Engineer: The target is a Xanthomonadaceae protein containing a regulator of ribonuclease activity B domain: MNSLEDIRALFADLREQTDWNVDGPLTWGYYFTDTSRERLKPLADHLAANGYRFVELYATEDNKRYFLHMERIERLRPETLFNRNQQMEALAAEFGVETFDGIDVEGPPG

The starting nanobody, numbered sequentially rather than by an antibody scheme, is: QVQLVESGGGLVQAGGSLRLSCAASGFTVSRRYMHWYRQAPGKEREWVAAIIQPGGETHYADSVKGRFTISRDNAKNTVYLQMNSLKPEDTAVYYCNVRLVSRDLGLNDYWGQGTQVTVSS

A model of the two together, with the target as the first chain:
Amino acid sequence: MNSLEDIRALFADLREQTDWNVDGPLTWGYYFTDTSRERLKPLADHLAANGYRFVELYATEDNKRYFLHMERIERLRPETLFNRNQQMEALAAEFGVETFDGIDVEGPPG
Amino acid sequence: QVQLVESGGGLVQAGGSLRLSCAASGFTVSRRYMHWYRQAPGKEREWVAAIIQPGGETHYADSVKGRFTISRDNAKNTVYLQMNSLKPEDTAVYYCNVRLVSRDLGLNDYWGQGTQVTVSS
């Protein structure tokens, strides 16, 4: 799991390299991975019921692994994102999903 | 490794149309927010359009709404910008863009070389 220091560096990079309002709402993406689509689906349903948007549940090209991509538009700070990632890791474990794989971030269109 | 290559620019009369292409490699376009930007001489680069994740939700700058359409072909790993009803103020270099966050939270911002669009009056 990424450290708070790594997350603070990400926020600094976003401020330096984008014209986004980094202190405002951004689209935060969350990725989970497992060899079983069926383990990912209940996690996707749970997150969708809790305010996350389902983006995609897709296979790798060799069909041996699956990724779940969920997203949410929200204001986060380094400390709250760090806590969110710990919550996502714990949630993966609760649903028996192999890995909380990571995050992504995108500014508002425009 | 990650590469974006724009093509399809050229000289066109006002009112005409052009279709730009952005061929991507090193990542899958359908899993990312893909953007078009443009930069006119002496001006700052401005956002034009975006297409996001499966389902193909699209977003446009006000100056191009109703005239430009962003789309993608997942089999070719390519994003398109269809530009209709072109105006002289659309003259610019057009860039394809993606931002990727690595597992160590490195922010990597990728741009193509750009393709020139010139709209004559």

Where does it sit?

Analyst: The binder's CDR3 reaches the target's N-terminal helix, CDR1 and CDR2 lie against its strands, and framework Trp47 meets its C-terminal tail. All structures and effects here are computed, and none is confirmed by experiment.

Engineer: Is L105F bad news for binding?

Analyst: Yes, predicted binding suffers badly. Leu105 in CDR3 nestles against the target's Asn2, Asp6, Ile7 and Ile103, whereas the mutant has no reliable placement. A rigid aromatic ring may be too bulky there.

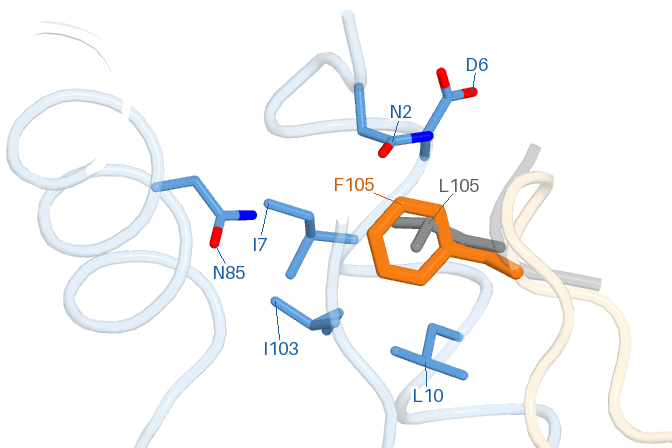
L105F beside target Asn2, Asp6, Ile7, Leu10 and Ile103, with the old side chain gray, the new one orange and target residues blue. Each close-up shows one of several predicted models, with close polar atoms joined by dashes; a bond that most other predictions lack is treated as absent in the text.

Engineer: What's the verdict on Y33N with R103N?

Analyst: Unfavourable, with much weaker predicted binding. Tyr33 in CDR1 rests on the target's Thr27 and Glu106 and hydrogen-bonds to Glu71. Arg103 in CDR3 makes a salt bridge to target Asp101 and a backbone hydrogen bond with Asn2. The mutant's pose is uncertain. It gives up both a ring and a charge, so I can't apportion the blame.

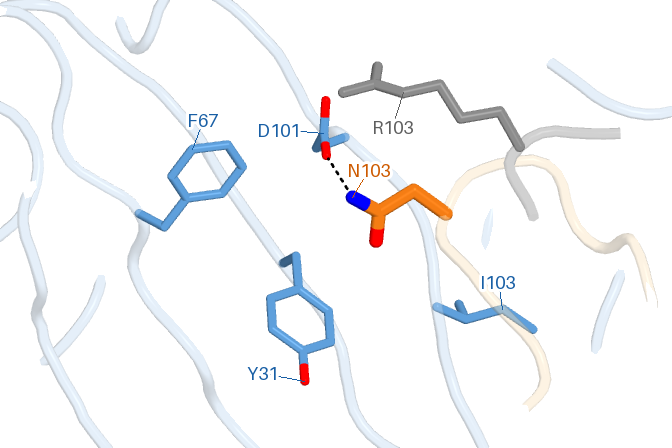
R103N with target Tyr31, Phe67, Asp101 and Ile103.

Engineer: I'm worried Y33H might wreck binding. Should I be?

Analyst: Yes, binding is predicted to worsen sharply, with no dependable pose. Histidine keeps a ring, but a smaller one, which may not reproduce tyrosine's fit against target Thr27, Glu71 and Glu106.

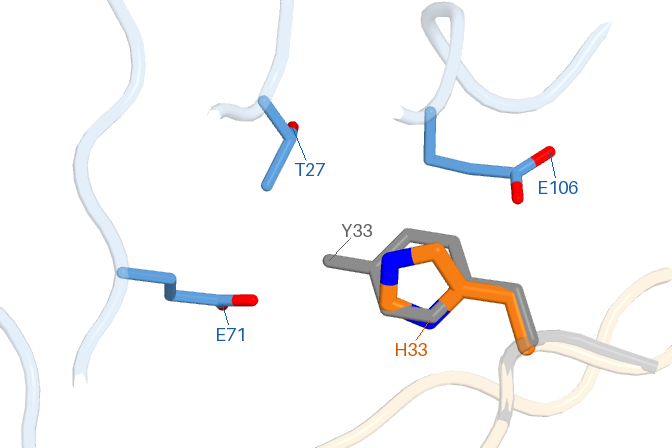
Y33H laid onto the earlier design's pose, with target Thr27, Glu71 and Glu106.

Engineer: Tell me if I52T compromises binding.

Analyst: It doesn't; it strengthens predicted binding, and this mutant becomes the baseline. Neither isoleucine nor the smaller, polar threonine touches the target consistently from this CDR2 position. Two hydrogen bonds even disappear, from binder Arg32 to target Tyr31 and from binder Tyr33 to target Glu71. The contacts don't explain the gain.

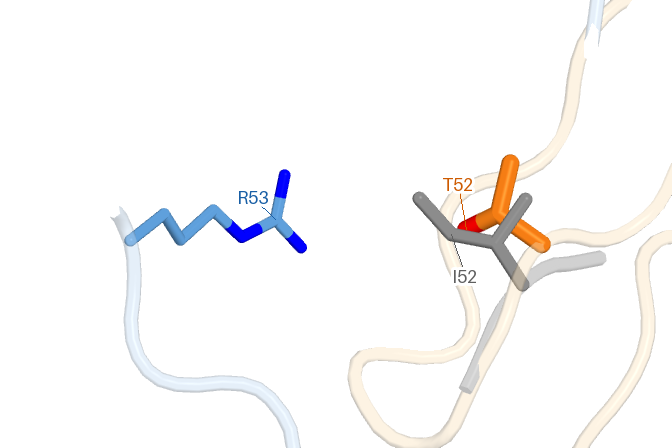
I52T with target Arg53.

Engineer: Could D104Y cost the binder some of its grip?

Analyst: Yes, the predicted grip loosens greatly. The binder's Asp104 in CDR3 only grazes target Asn2, yet with tyrosine no convincing pose emerges. So faint a contact explains little; perhaps aspartate helps shape the loop.

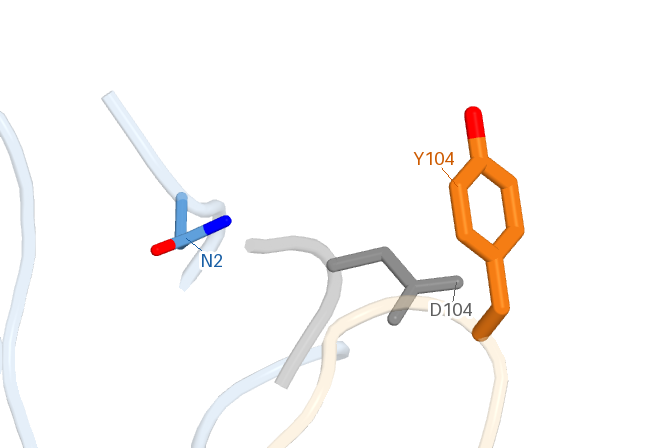
D104Y laid onto the earlier design's pose, with target Asn2.

Engineer: Is A50N bad news?

Analyst: No, it's neutral news in the predictions. Ala50 in CDR2 touches target Pro109, while asparagine makes no lasting contact. The binder's Trp47 also loses Pro109, but its His59 picks up target Gly110. Those shifts may roughly cancel. The baseline keeps alanine.

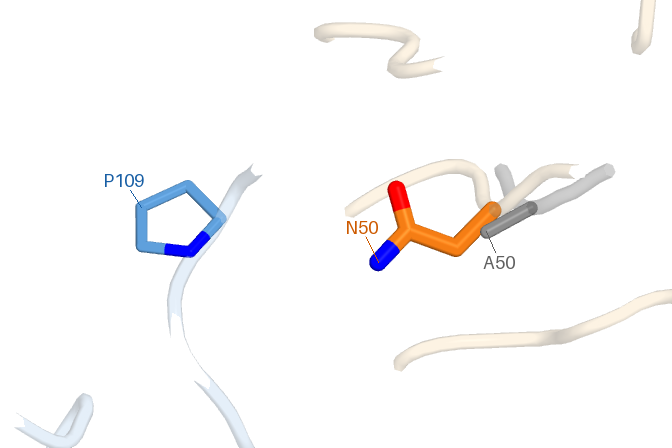
A50N with target Pro109.

Engineer: What's the verdict on Y33R?

Analyst: Unfavourable: predicted binding is far weaker. The baseline's Tyr33 lies against target Glu106, and arginine might seem a natural partner for that acid, but the mutant finds no trustworthy pose. The broad ring probably matters more than an opposite charge.

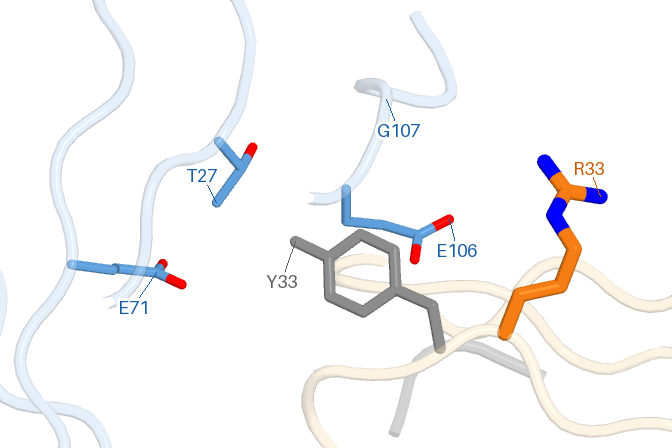
Y33R with target Thr27, Glu71, Glu106 and Gly107.

Engineer: Should I worry about R31N together with V101H?

Analyst: Yes, binding is expected to fall steeply. Arg31 in CDR1 forms a salt bridge with target Glu56 and leans on Tyr58, while Val101 in CDR3 brushes target Ile103, Asp104 and Val105. The mutant can't be placed with confidence. Lost charge or added bulk could be responsible, and neither is tested alone.

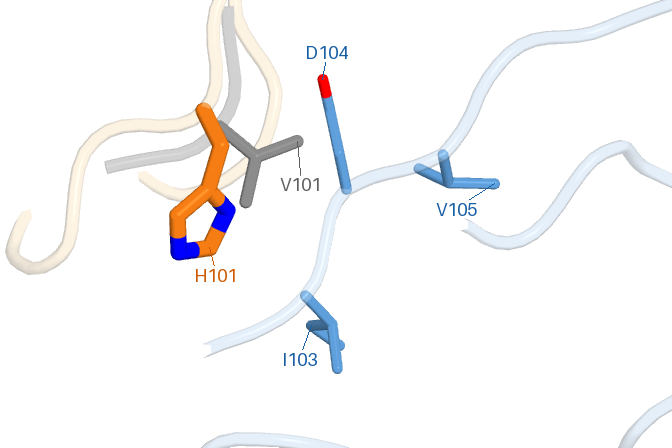
V101H laid onto the earlier design's pose, with target Ile103, Asp104 and Val105.

Engineer: Tell me if L107E compromises binding.

Analyst: Yes, predicted binding is severely compromised. Leu107 in CDR3 sits against Asp13, Leu14 and Gln17 of the target's helix, and the mutant has no credible pose. Glutamate likely sacrifices hydrophobic packing while bringing a negative charge close to Asp13.

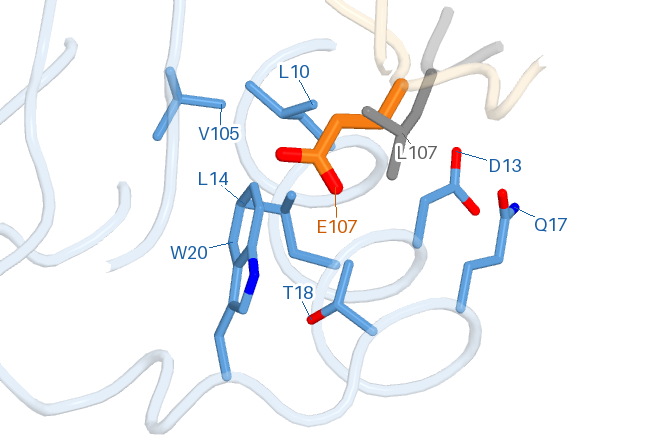
L107E laid onto the earlier design's pose, with target Leu10, Asp13, Leu14, Gln17, Thr18, Trp20 and Val105.

Engineer: Could L105V cost some grip?

Analyst: Yes, the modelled grip loosens drastically, leaving the pose uncertain. In this baseline, Leu105 contacts target Leu10 as well as Asn2, Asp6, Ile7 and Ile103. Valine is hydrophobic too, but shorter and branched nearer the backbone. Taken with phenylalanine, that suggests the pocket selects for shape.

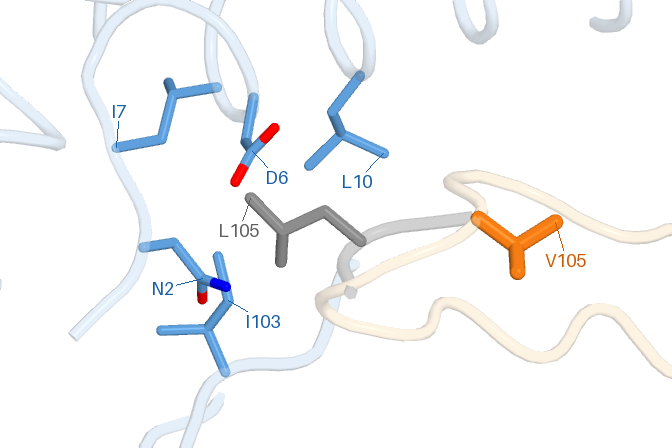
L105V laid onto the earlier design's pose, with target Asn2, Asp6, Ile7, Leu10 and Ile103.

Engineer: Is R32K bad news for binding?

Analyst: No, good news: predicted binding rises, and Lys32 joins Thr52 in the baseline. At this CDR1 position, arginine and lysine both form a salt bridge with the target's Asp104. Lysine's smaller charged tip may fit more easily, though the unchanged contact doesn't account for the improvement.

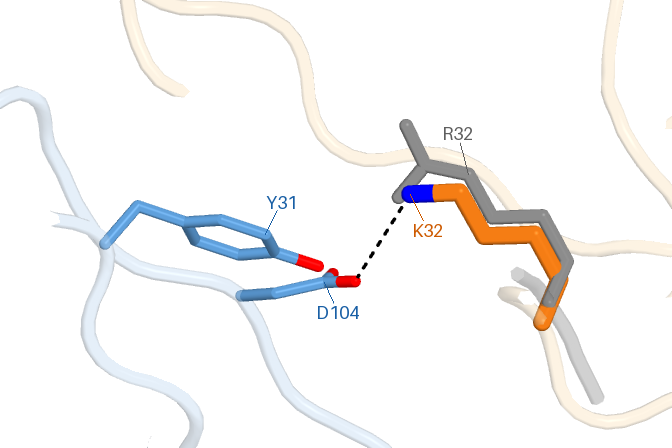
R32K with target Tyr31 and Asp104.

Engineer: What's the verdict on R103L?

Analyst: Unfavourable, with a large predicted loss and no reliable pose. The binder's Arg103 has its backbone hydrogen bond with target Asn2 and its salt bridge to Asp101. Leucine cannot make that bridge, so this single mutation points to the charge pair as important.

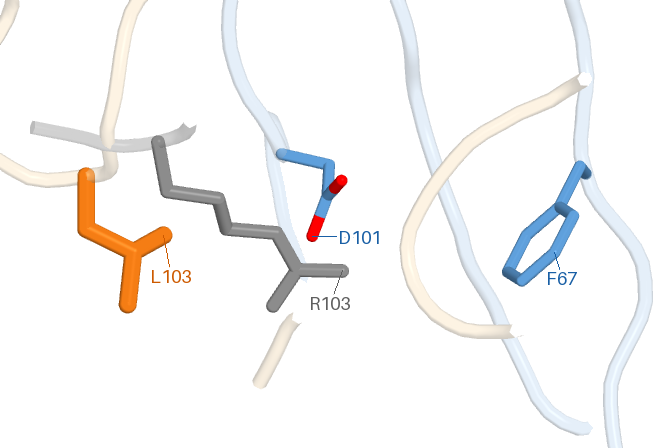
R103L with target Phe67 and Asp101.

Engineer: I'm worried about Y33R on the Lys32 baseline. Should I be?

Analyst: Yes, binding is predicted to worsen, though less drastically than before. Arginine keeps tyrosine's contact with target Glu106 and adds a hydrogen bond to the Gly107 backbone. Binder His59 gains target Gly110, but Trp47 loses target Pro109 and Arg99 loses target Trp20. The new bond apparently doesn't make up for the missing ring and disturbed packing.

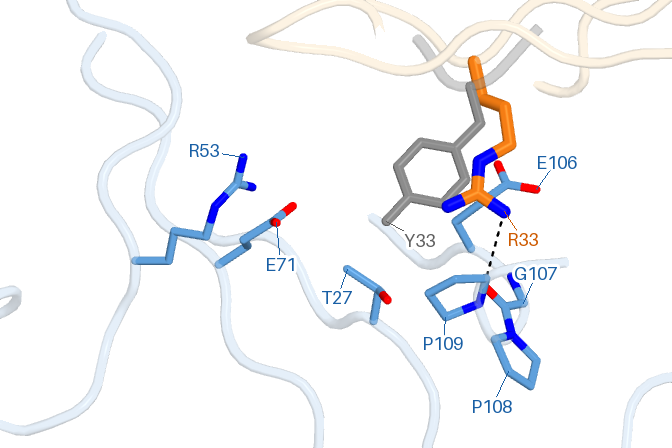
Y33R with target Thr27, Arg53, Glu71, Glu106, Gly107, Pro108 and Pro109.

Engineer: Tell me if D104L compromises binding.

Analyst: Yes, heavily, according to the prediction, and the pose is unresolved. Again, the binder's Asp104 scarcely reaches target Asn2. Both leucine and tyrosine remove its charge and add bulk, so an indirect role in the loop remains plausible but unproven.

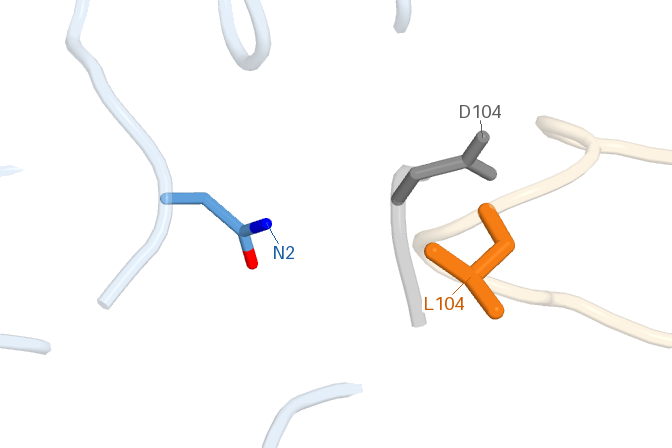
D104L laid onto the earlier design's pose, with target Asn2.

Engineer: Could G106R with D109N cost the binder some grip?

Analyst: No, the predicted grip tightens greatly, and both mutations enter the baseline. Neither original CDR3 residue contacts the target steadily. Now Arg106 forms a salt bridge with target Asp13, and Asn109 lightly touches target Gln17. Binder Leu107 gains backbone hydrogen bonds with those same two residues, and Val101 meets target Leu10. Meanwhile, binder Pro54 loses target Arg53, and Arg99 loses target Thr18. Adding a positive charge and removing a negative one plausibly suits this acidic helix, but neither mutation can claim the credit alone.

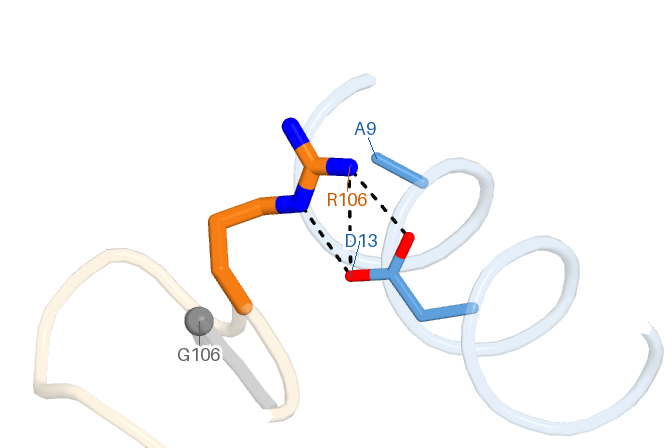
G106R with target Ala9 and Asp13.

Engineer: Is L105S bad news?

Analyst: Yes, predicted binding suffers greatly, so the baseline stands. Serine hydrogen-bonds to target Asn2 and still touches Asp6, but gives up leucine's contacts with Ile7, Leu10 and Ile103. A small polar group seems a poor substitute for filling that hydrophobic pocket.

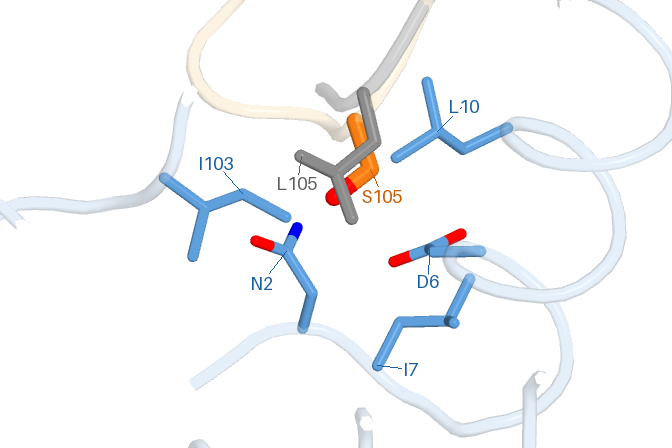
L105S with target Asn2, Asp6, Ile7, Leu10 and Ile103.

Engineer: Which design comes out best overall?

Analyst: The one carrying R32K, I52T, G106R and D109N, with a confidently modelled interface and far better predicted binding than the start: QVQLVESGGGLVQAGGSLRLSCAASGFTVSRKYMHWYRQAPGKEREWVAAITQPGGETHYADSVKGRFTISRDNAKNTVYLQMNSLKPEDTAVYYCNVRLVSRDLRLNNYWGQGTQVTVSS

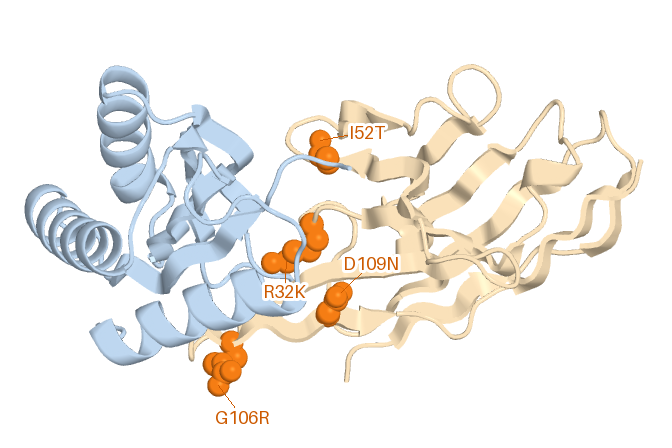
The final complex, with the target pale blue, the binder pale orange and side chains that differ from the start as orange spheres.

Engineer: So what does this target want from a binder?

Analyst: The predictions favor leucine at binder positions 105 and 107, packed against the target's helix, and tyrosine at 33, against target Glu106 and Pro109. They also favor positive side chains facing the target's acids: Lys32 with Asp104, Arg103 with Asp101, and Arg31 with Glu56, although Arg31 is never changed alone. Arg106, facing target Asp13, is favored together with Asn109. The binder's Thr52 and Asp104 are preferred despite making little or no contact.

They argue against resizing Leu105, putting an acid at 107, swapping Tyr33 for histidine or arginine, removing the charge at 103, or placing a bulky uncharged residue at 104. In these models, an extra hydrogen bond doesn't repay the loss of well-fitted packing.